User: The target is a DUF1934 family protein from an Erysipelothrix species, and the sequence shown may be one domain of it.
Target sequence: MSRIKVKVVATQVSNSVDIEDIDGFADLKDFNNYKRLVYQEGCGAFTTLDFGSNWVQMKRDNEWITQAQFSKEDGSHARIISSEGEIRFEVEVLELEVQDNSIYIKYELGQNGELIDTHTFNCVWSKEDEAWLEIH
The binder is a 68-residue minibinder.
Starting binder: MTEEEKERNAKFRKDFKEHLKALSGDLSLDSMLELALELVKKYGLSKKEAFKGIQEVFEEFAEERRKR

Predicted complex (target, then binder):
Amino acid sequence: MSRIKVKVVATQVSNSVDIEDIDGFADLKDFNNYKRLVYQEGCGAFTTLDFGSNWVQMKRDNEWITQAQFSKEDGSHARIISSEGEIRFEVEVLELEVQDNSIYIKYELGQNGELIDTHTFNCVWSKEDEAWLEIH
Amino acid sequence: MTEEEKERNAKFRKDFKEHLKALSGDLSLDSMLELALELVKKYGLSKKEAFKGIQEVFEEFAEERRKR
Repeated sequence: MSRIKVKVVATQVSNSVDIEDIDGFADLKDFNNYKRLVYQEGCGAFTTLDFGSNWVQMKRDNEWITQAQFSKEDGSHARIISSEGEIRFEVEVLELEVQDNSIYIKYELGQNGELIDTHTFNCVWSKEDEAWLEIH
Repeated sequence: MTEEEKERNAKFRKDFKEHLKALSGDLSLDSMLELALELVKKYGLSKKEAFKGIQEVFEEFAEERRKR
């Protein structure tokens, strides 16, 4: 259960629009069966990526929560969560690669059986912890 | 529901739908939610109004895309 700082770059791509979620630092923590990467985006939202070799769960905390589960084997989904309830979305994972220092997901987002858009999420990090510790 | 509440909810839903149509090419869950929450603030919706309005707009938007 060690926690270290890493330099992280995460981007999303939709219809050739490239959106950078973060280029900065994140906390990486190892658990027995999965890893957790946590970073804060420029807008103030906190993103938590929990992942194993063949699955990823993304949770983004802001005023409302978005949560998505990505897996080619065990089913996938997404939700928007508020105090009033949740709004469910369908996810179909087309490609999922979890490497030692990267996550790549290509997926379709839908609702009520209708495709909304196709997205690619790419997150890459490296272990550079000394500068973070001195600042914080 | 008061007439004031009905009016602000209608304006929110119209504005949100128009912006979703204009977003062509970036309809990620997070981008759609961020847009929705900015409009919730703009029109002063309560949490209950926001949830209902956002949910209904998403359902209507998906339905409209199916009509092709």
What does the site look like?

Reply: It is mostly the exposed face of several strands, with loops at the edges. Target Trp64, Thr66, Ile80, Phe89 and Ile116 offer greasy surface, while Arg60, Glu41, Glu114 and Asp117 add charge. The binder meets it with a loop around residues 24–28 and two helices, here called helix 2 and helix 3. Both the structures and the effects discussed here are computed, not measured. Each mutant is compared with the parent, the best design so far.

User: Start with Asp30→Asn in helix 2. Asp30 lies against target Arg60, pairs with its charge and hydrogen-bonds to target Thr66. What happens?

Reply: The substitution is computed to be favorable, so Asn30 is carried forward. Asn30 still touches Arg60 and keeps the hydrogen bond to Thr66, but the salt bridge is gone. Binder Glu34 also pairs with Arg60, which may make a second negative charge dispensable; the contacts alone don't explain the gain.

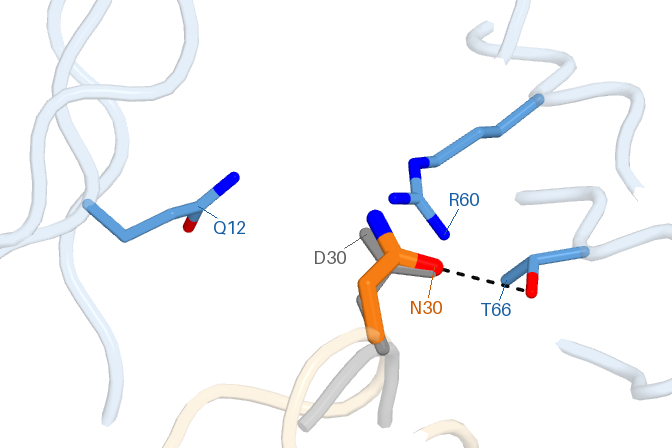
Asp30→Asn beside target Gln12, Arg60 and Thr66, with the old side chain gray, the new one orange and the target's residues blue. Only one of the repeated predictions is pictured each time, with dashes for its possible hydrogen bonds; only those that persist from model to model count as bonds in the text.

User: Next, Leu29→Ala, also in helix 2. Leu29 sits among target Thr66, Ile80, Phe89 and Leu109.

Reply: The modelled interaction gets much weaker, and the parent stays. Ala29 keeps only a faint contact with Leu109. Alanine is probably too small to fill the greasy space that leucine occupies.

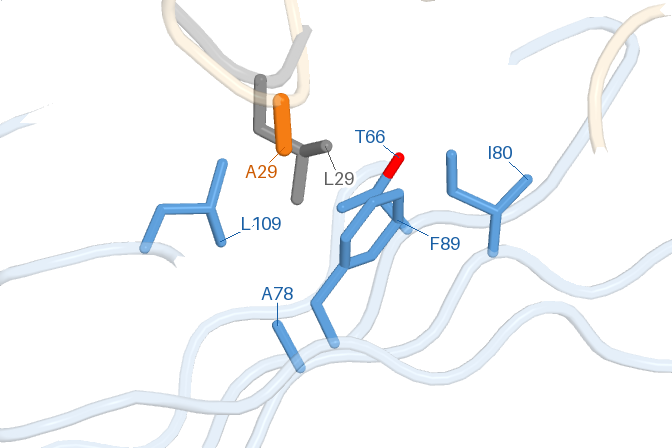
Leu29→Ala near target Thr66, Ala78, Ile80, Phe89 and Leu109.

User: What about Gly25→Glu in the loop? The backbone of Gly25 hydrogen-bonds to target Asn15 and Asp117.

Reply: This one is computed to be unfavorable and is dropped. Glu25 touches Asn15 and its backbone bonds to target Ser14 instead, but both original backbone bonds are lost. Glycine has no side chain, so the likely problem is fitting one in where the loop runs close to the target.

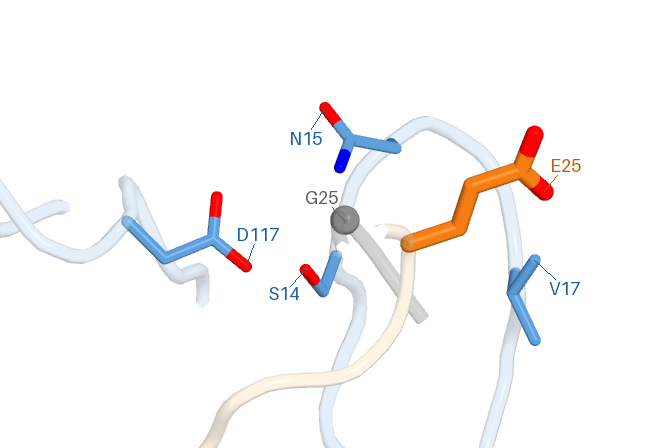
Gly25→Glu near target Ser14, Asn15, Val17 and Asp117.

User: Now a triple mutant in the same loop: Ser24→Gly/Leu27→Arg/Ser28→Thr. Ser24 makes only slight contact with target Asn15 and Asp117, Leu27 offers a backbone hydrogen bond to His119, and Ser28 touches Gln12.

Reply: Together they are computed to be favorable, and all three join the parent. The Arg27 side chain forms a salt bridge with target Asp117 and a hydrogen bond to the backbone of Ile116, while its own backbone bonds to Asp117 and His119. Thr28 keeps Gln12 and adds His119; Gly24 does little directly. Opposite charges meeting at Asp117 are a plausible contributor, but the three changes came together, so none can claim the gain.

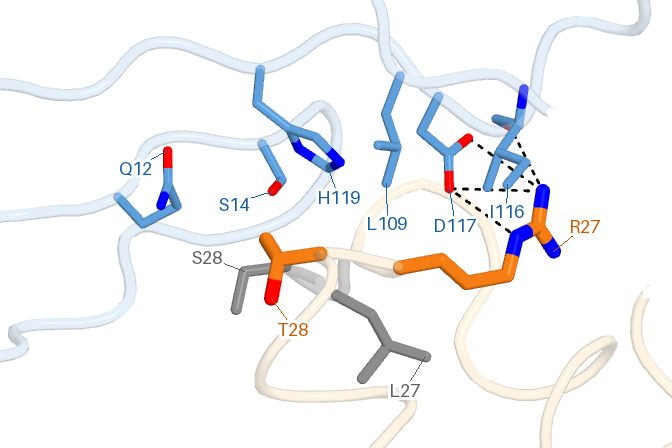
Leu27→Arg and Ser28→Thr near target Gln12, Ser14, Leu109, Ile116, Asp117 and His119.

User: With that new loop in place, how does Gly25→Glu fare? The Gly25 backbone now bonds to target Ser14.

Reply: It is strongly unfavorable by computation, so glycine stays. Glu25 leans on Asn15 but loses the backbone bond to Ser14, and elsewhere binder Met32 loses target Ile116. Again, a side chain seems poorly accommodated here, even beside the new Arg27.

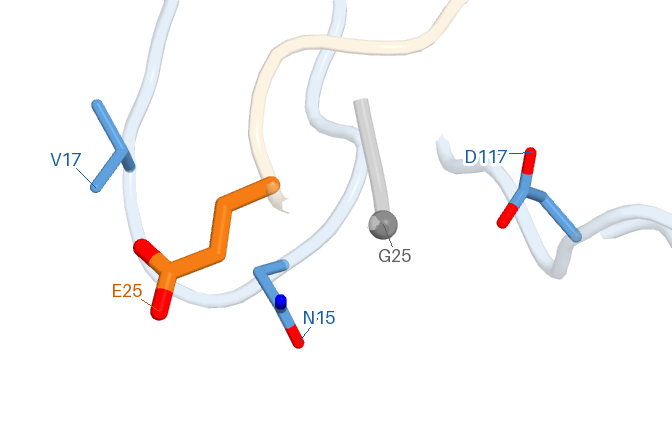
Gly25→Glu in the updated loop, near target Asn15, Val17 and Asp117.

User: Consider Glu34→Pro/Phe51→Tyr/Ala62→Val, spanning both helices. Glu34 pairs with target Arg60, though it also lies near the like-charged Glu41. Phe51 covers Trp64 and the stretch from Glu84 to Ile87, and Ala62 touches Glu114.

Reply: The modelled interaction weakens greatly, and the parent is kept. Pro34 has no steady contact with the target, so the Arg60 salt bridge disappears. Tyr51 gains a hydrogen bond to the backbone of Glu86 but loses Trp64, while Val62 reaches Gln111 and Ile116 as well as Glu114. Proline commonly disturbs helices, which may matter, but the trio can't be separated.

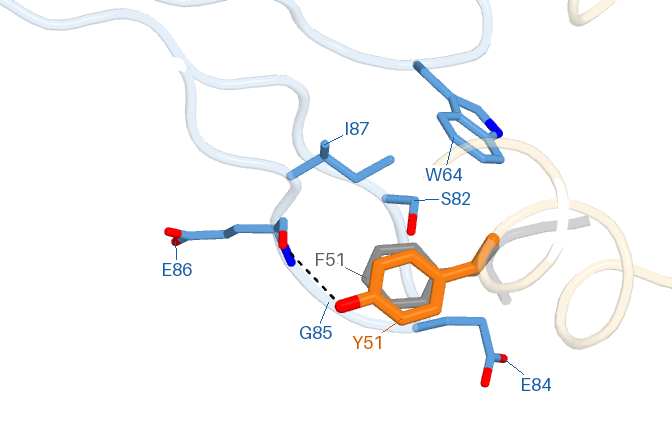
Phe51→Tyr near target Trp64, Ser82, Glu84, Gly85, Glu86 and Ile87.

User: Does Leu29→Ala behave differently in the updated parent, where Leu29 still packs against target Thr66, Ile80 and Phe89?

Reply: No, it is again computed to be strongly unfavorable, and Leu29 remains. This time the model doesn't place Ala29 reliably, so its contacts can't be read. Losing greasy bulk remains the simplest explanation.

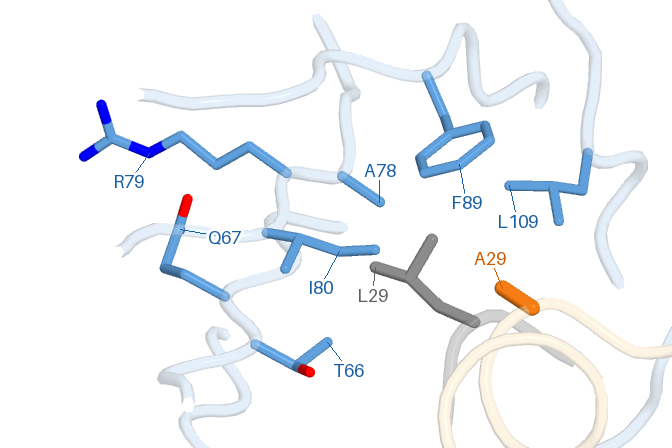
Leu29→Ala in the updated parent, near target Thr66, Gln67, Ala78, Arg79, Ile80, Phe89 and Leu109.

User: Arg27→Lys keeps the positive charge facing target Asp117. Is that enough?

Reply: Apparently not: the substitution is computed to be unfavorable, and Arg27 stays. Lys27 retains only its backbone bond to His119, losing the salt bridge with Asp117 and the side-chain bond to the backbone of Ile116. Arginine's larger, multiply bonding head group probably suits this spot better.

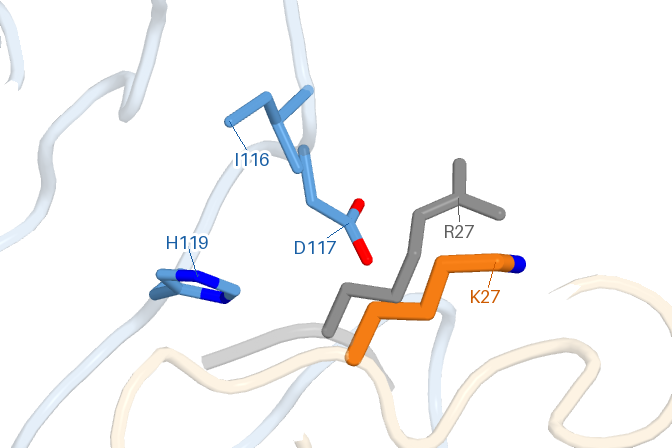
Arg27→Lys near target Ile116, Asp117 and His119.

User: And Leu33→Asn, in the middle of helix 2? Leu33 packs on target Trp64, Thr66 and Ile80.

Reply: The modelled interaction gets weaker, so leucine is kept. Asn33 hydrogen-bonds to the backbone of Trp64 and still touches Thr66 and Ile80, but no longer packs on Trp64. A polar side chain is probably a poor trade in such a greasy patch, even with the new bond.

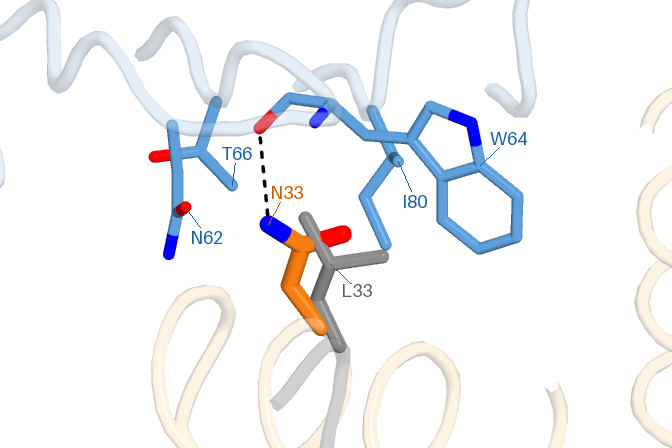
Leu33→Asn near target Asn62, Trp64, Thr66 and Ile80.

User: Met32→Tyr puts an aromatic ring in helix 2 where methionine packs on target Ile116. Does it help?

Reply: It is computed to be strongly unfavorable, and Met32 stays. The model gives no dependable position for Tyr32. Tyrosine is bulkier, more rigid and more polar than methionine, so a poor fit is likely, though no contacts show how.

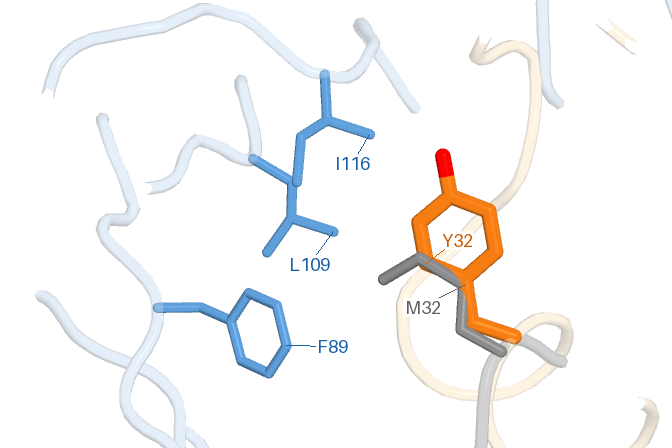
Met32→Tyr near target Phe89, Leu109 and Ile116.

User: Try a different side chain in the loop: Gly25→His, replacing the glycine whose backbone bonds to target Ser14.

Reply: That mutant is also computed to be unfavorable, and glycine is retained. His25 only grazes Asp117 and His119, and the Ser14 bond is lost. Since glutamate and histidine both do poorly here, added size is a likelier common cause than charge.

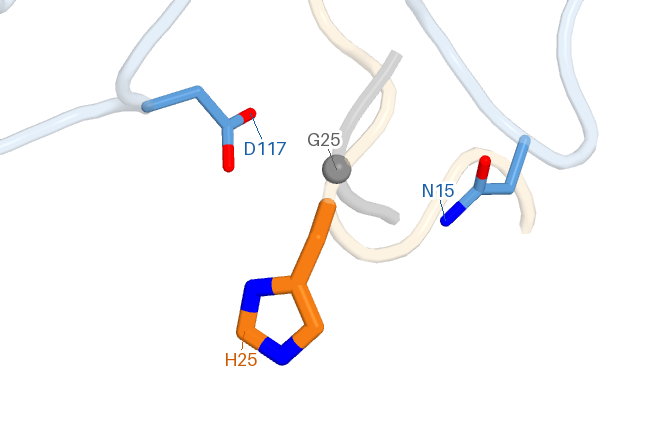
Gly25→His near target Asn15 and Asp117.

User: Next is Gly24→Pro/Phe51→Leu/Ala62→Thr. Gly24 barely reaches target Asp117, Phe51 spans Trp64 to Ile87, and Ala62 sits on Glu114.

Reply: As a group they make the modelled interaction weaker, and none is adopted. Pro24 gains a backbone bond to Asn15, and Thr62 adds Gln111 and Ile116. Leu51 keeps Trp64, Glu84, Gly85 and Ile87 but loses Glu86; binder Phe58 also loses Ile80. Less aromatic surface at 51 may contribute, but the group hides each share.

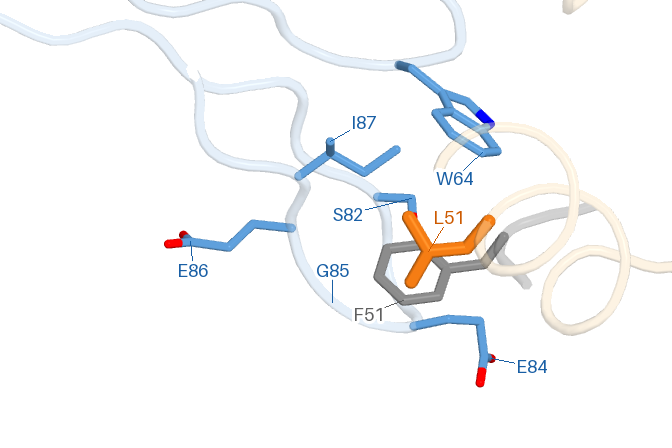
Phe51→Leu near target Trp64, Ser82, Glu84, Gly85, Glu86 and Ile87.

User: Glu34→Asn on its own removes the charge near target Glu41, but also the one pairing with Arg60. Which matters more?

Reply: The substitution is computed to be unfavorable, so Glu34 stays. Asn34 still hydrogen-bonds to Arg60, but without the salt bridge. The attraction to Arg60 seems to outweigh any relief from the like charge of Glu41.

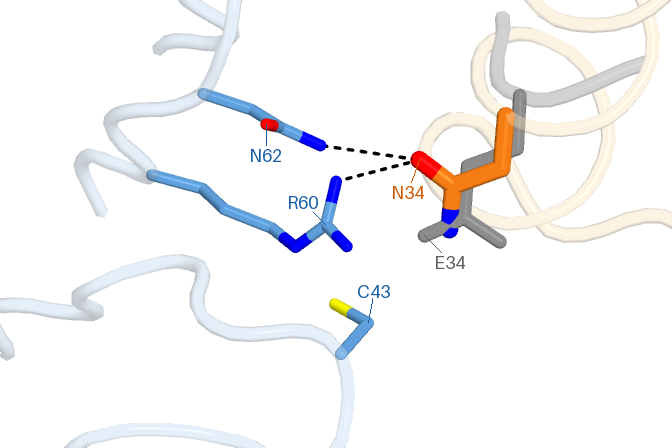
Glu34→Asn near target Cys43, Arg60 and Asn62.

User: What of Leu33→Phe/Ala50→Met/Arg66→Lys? Leu33 and Ala50 both pack on target Trp64, and Arg66 pairs with Glu114 and bonds to the backbone of Asn112.

Reply: The modelled interaction becomes much weaker, and the parent is unchanged. None of the three new side chains is placed reliably. Two of them add bulk around Trp64, so crowding is possible, but this mutant can't say which substitution does the harm.

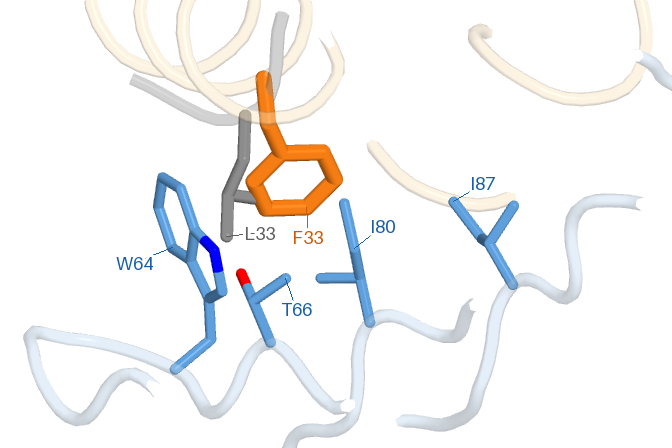
Leu33→Phe near target Trp64, Thr66, Ile80 and Ile87.

User: Then take Leu33→Phe alone, against the same target Trp64, Thr66 and Ile80.

Reply: Even alone it is computed to be strongly unfavorable, and Leu33 is kept. Phe33 still packs on Trp64 and Ile80 but loses Thr66. Nearby, Leu29 loses Ile80 and Asn30 loses its hydrogen bond to Thr66. The larger ring probably disturbs its neighbors.

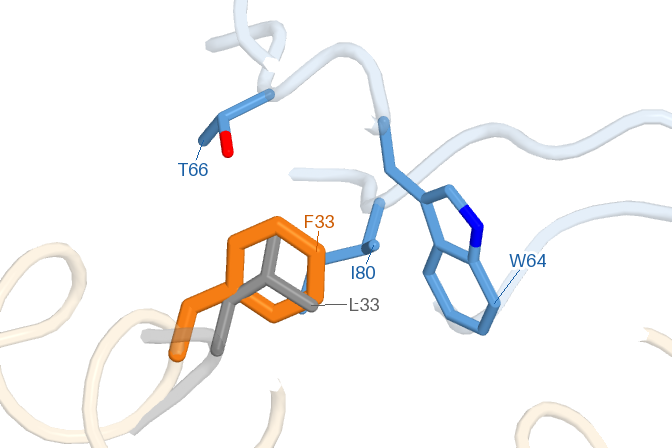
Leu33→Phe alone, near target Trp64, Thr66 and Ile80.

User: How about Asp26→Ala/Leu33→Tyr/Lys48→Glu? Asp26 hydrogen-bonds to target Ser16, Leu33 fills the patch by Trp64, and Lys48 lies near Glu84.

Reply: This mutant is strongly unfavorable by computation and is set aside. No new side chain has a trustworthy position. Tyr33 is another large ring where phenylalanine alone fails, and Glu48 puts a negative charge near Glu84; either could hurt, but their shares are unknown.

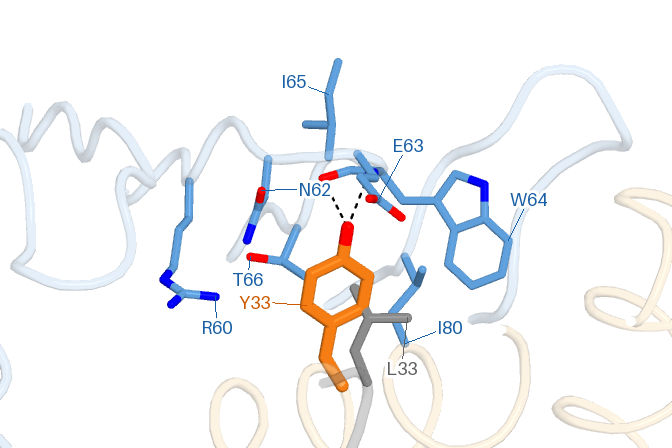
Leu33→Tyr near target Arg60, Asn62, Glu63, Trp64, Ile65, Thr66 and Ile80.

User: And Leu29→Ala/Gln55→Gly/Arg65→Leu? Gln55 packs on target Ile87, and Arg65 touches Ile116 and bonds to the backbone of Glu114 and Leu115.

Reply: The modelled interaction gets far weaker, and the parent stands. The new side chains are not placed with confidence. Leu29→Ala is strongly unfavorable by itself, so it probably accounts for part of this; what the other two add is unknown.

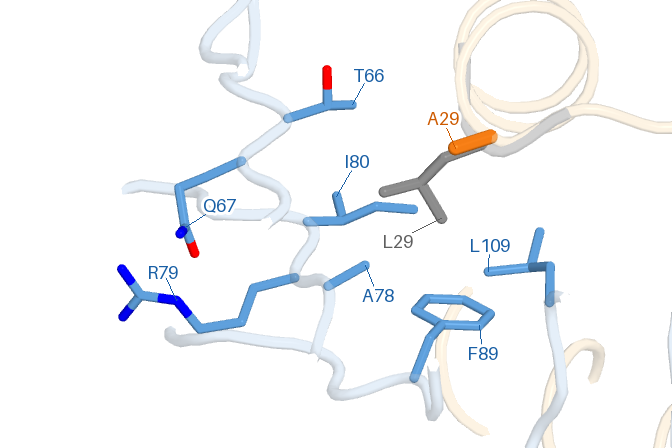
Leu29→Ala laid onto the parent's pose, near target Thr66, Gln67, Ala78, Arg79, Ile80, Phe89 and Leu109.

User: So which design is best overall, and what does this target want from a binder?

Reply: The best is the starting design with Ser24→Gly, Leu27→Arg, Ser28→Thr and Asp30→Asn, and its computed gain over the start is large.
Best design: MTEEEKERNAKFRKDFKEHLKALGGDRTLNSMLELALELVKKYGLSKKEAFKGIQEVFEEFAEERRKR

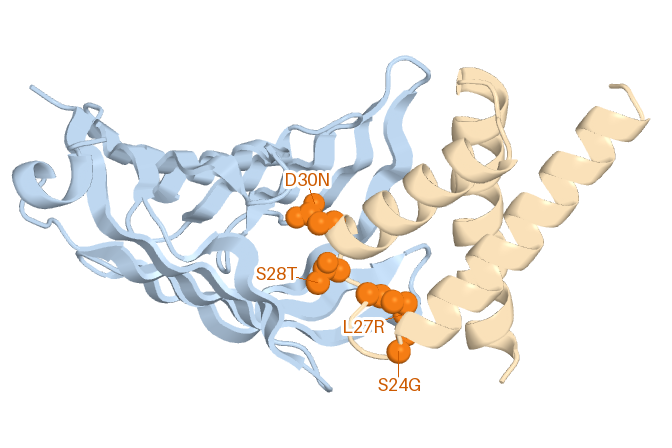
The whole complex, with the target pale blue, the binder pale orange and the side chains that differ from the start shown as orange spheres.

Reply: The predictions favor a greasy core from helix 2. Position 29 wants leucine rather than alanine, against target Thr66, Ile80 and Phe89. Position 33 also wants leucine: asparagine is too polar, and phenylalanine seems too large. Methionine is favored over tyrosine at 32, against Ile116.

Around that core, charge should match the target. Arginine at 27 is preferred to lysine opposite Asp117, and glutamate at 34 to asparagine opposite Arg60. At 30, though, asparagine beats aspartate, so more charge is not always better. Position 25 is best left as glycine, since both side chains tried there do worse.

Helix 3 is less certain. Phe51 covers Trp64 and the Glu84–Ile87 stretch, while Arg65 and Arg66 reach the edge around Glu114, but these positions changed only in groups. Keeping them is the cautious choice, not a proven rule. Whether any of these designs really binds remains unknown.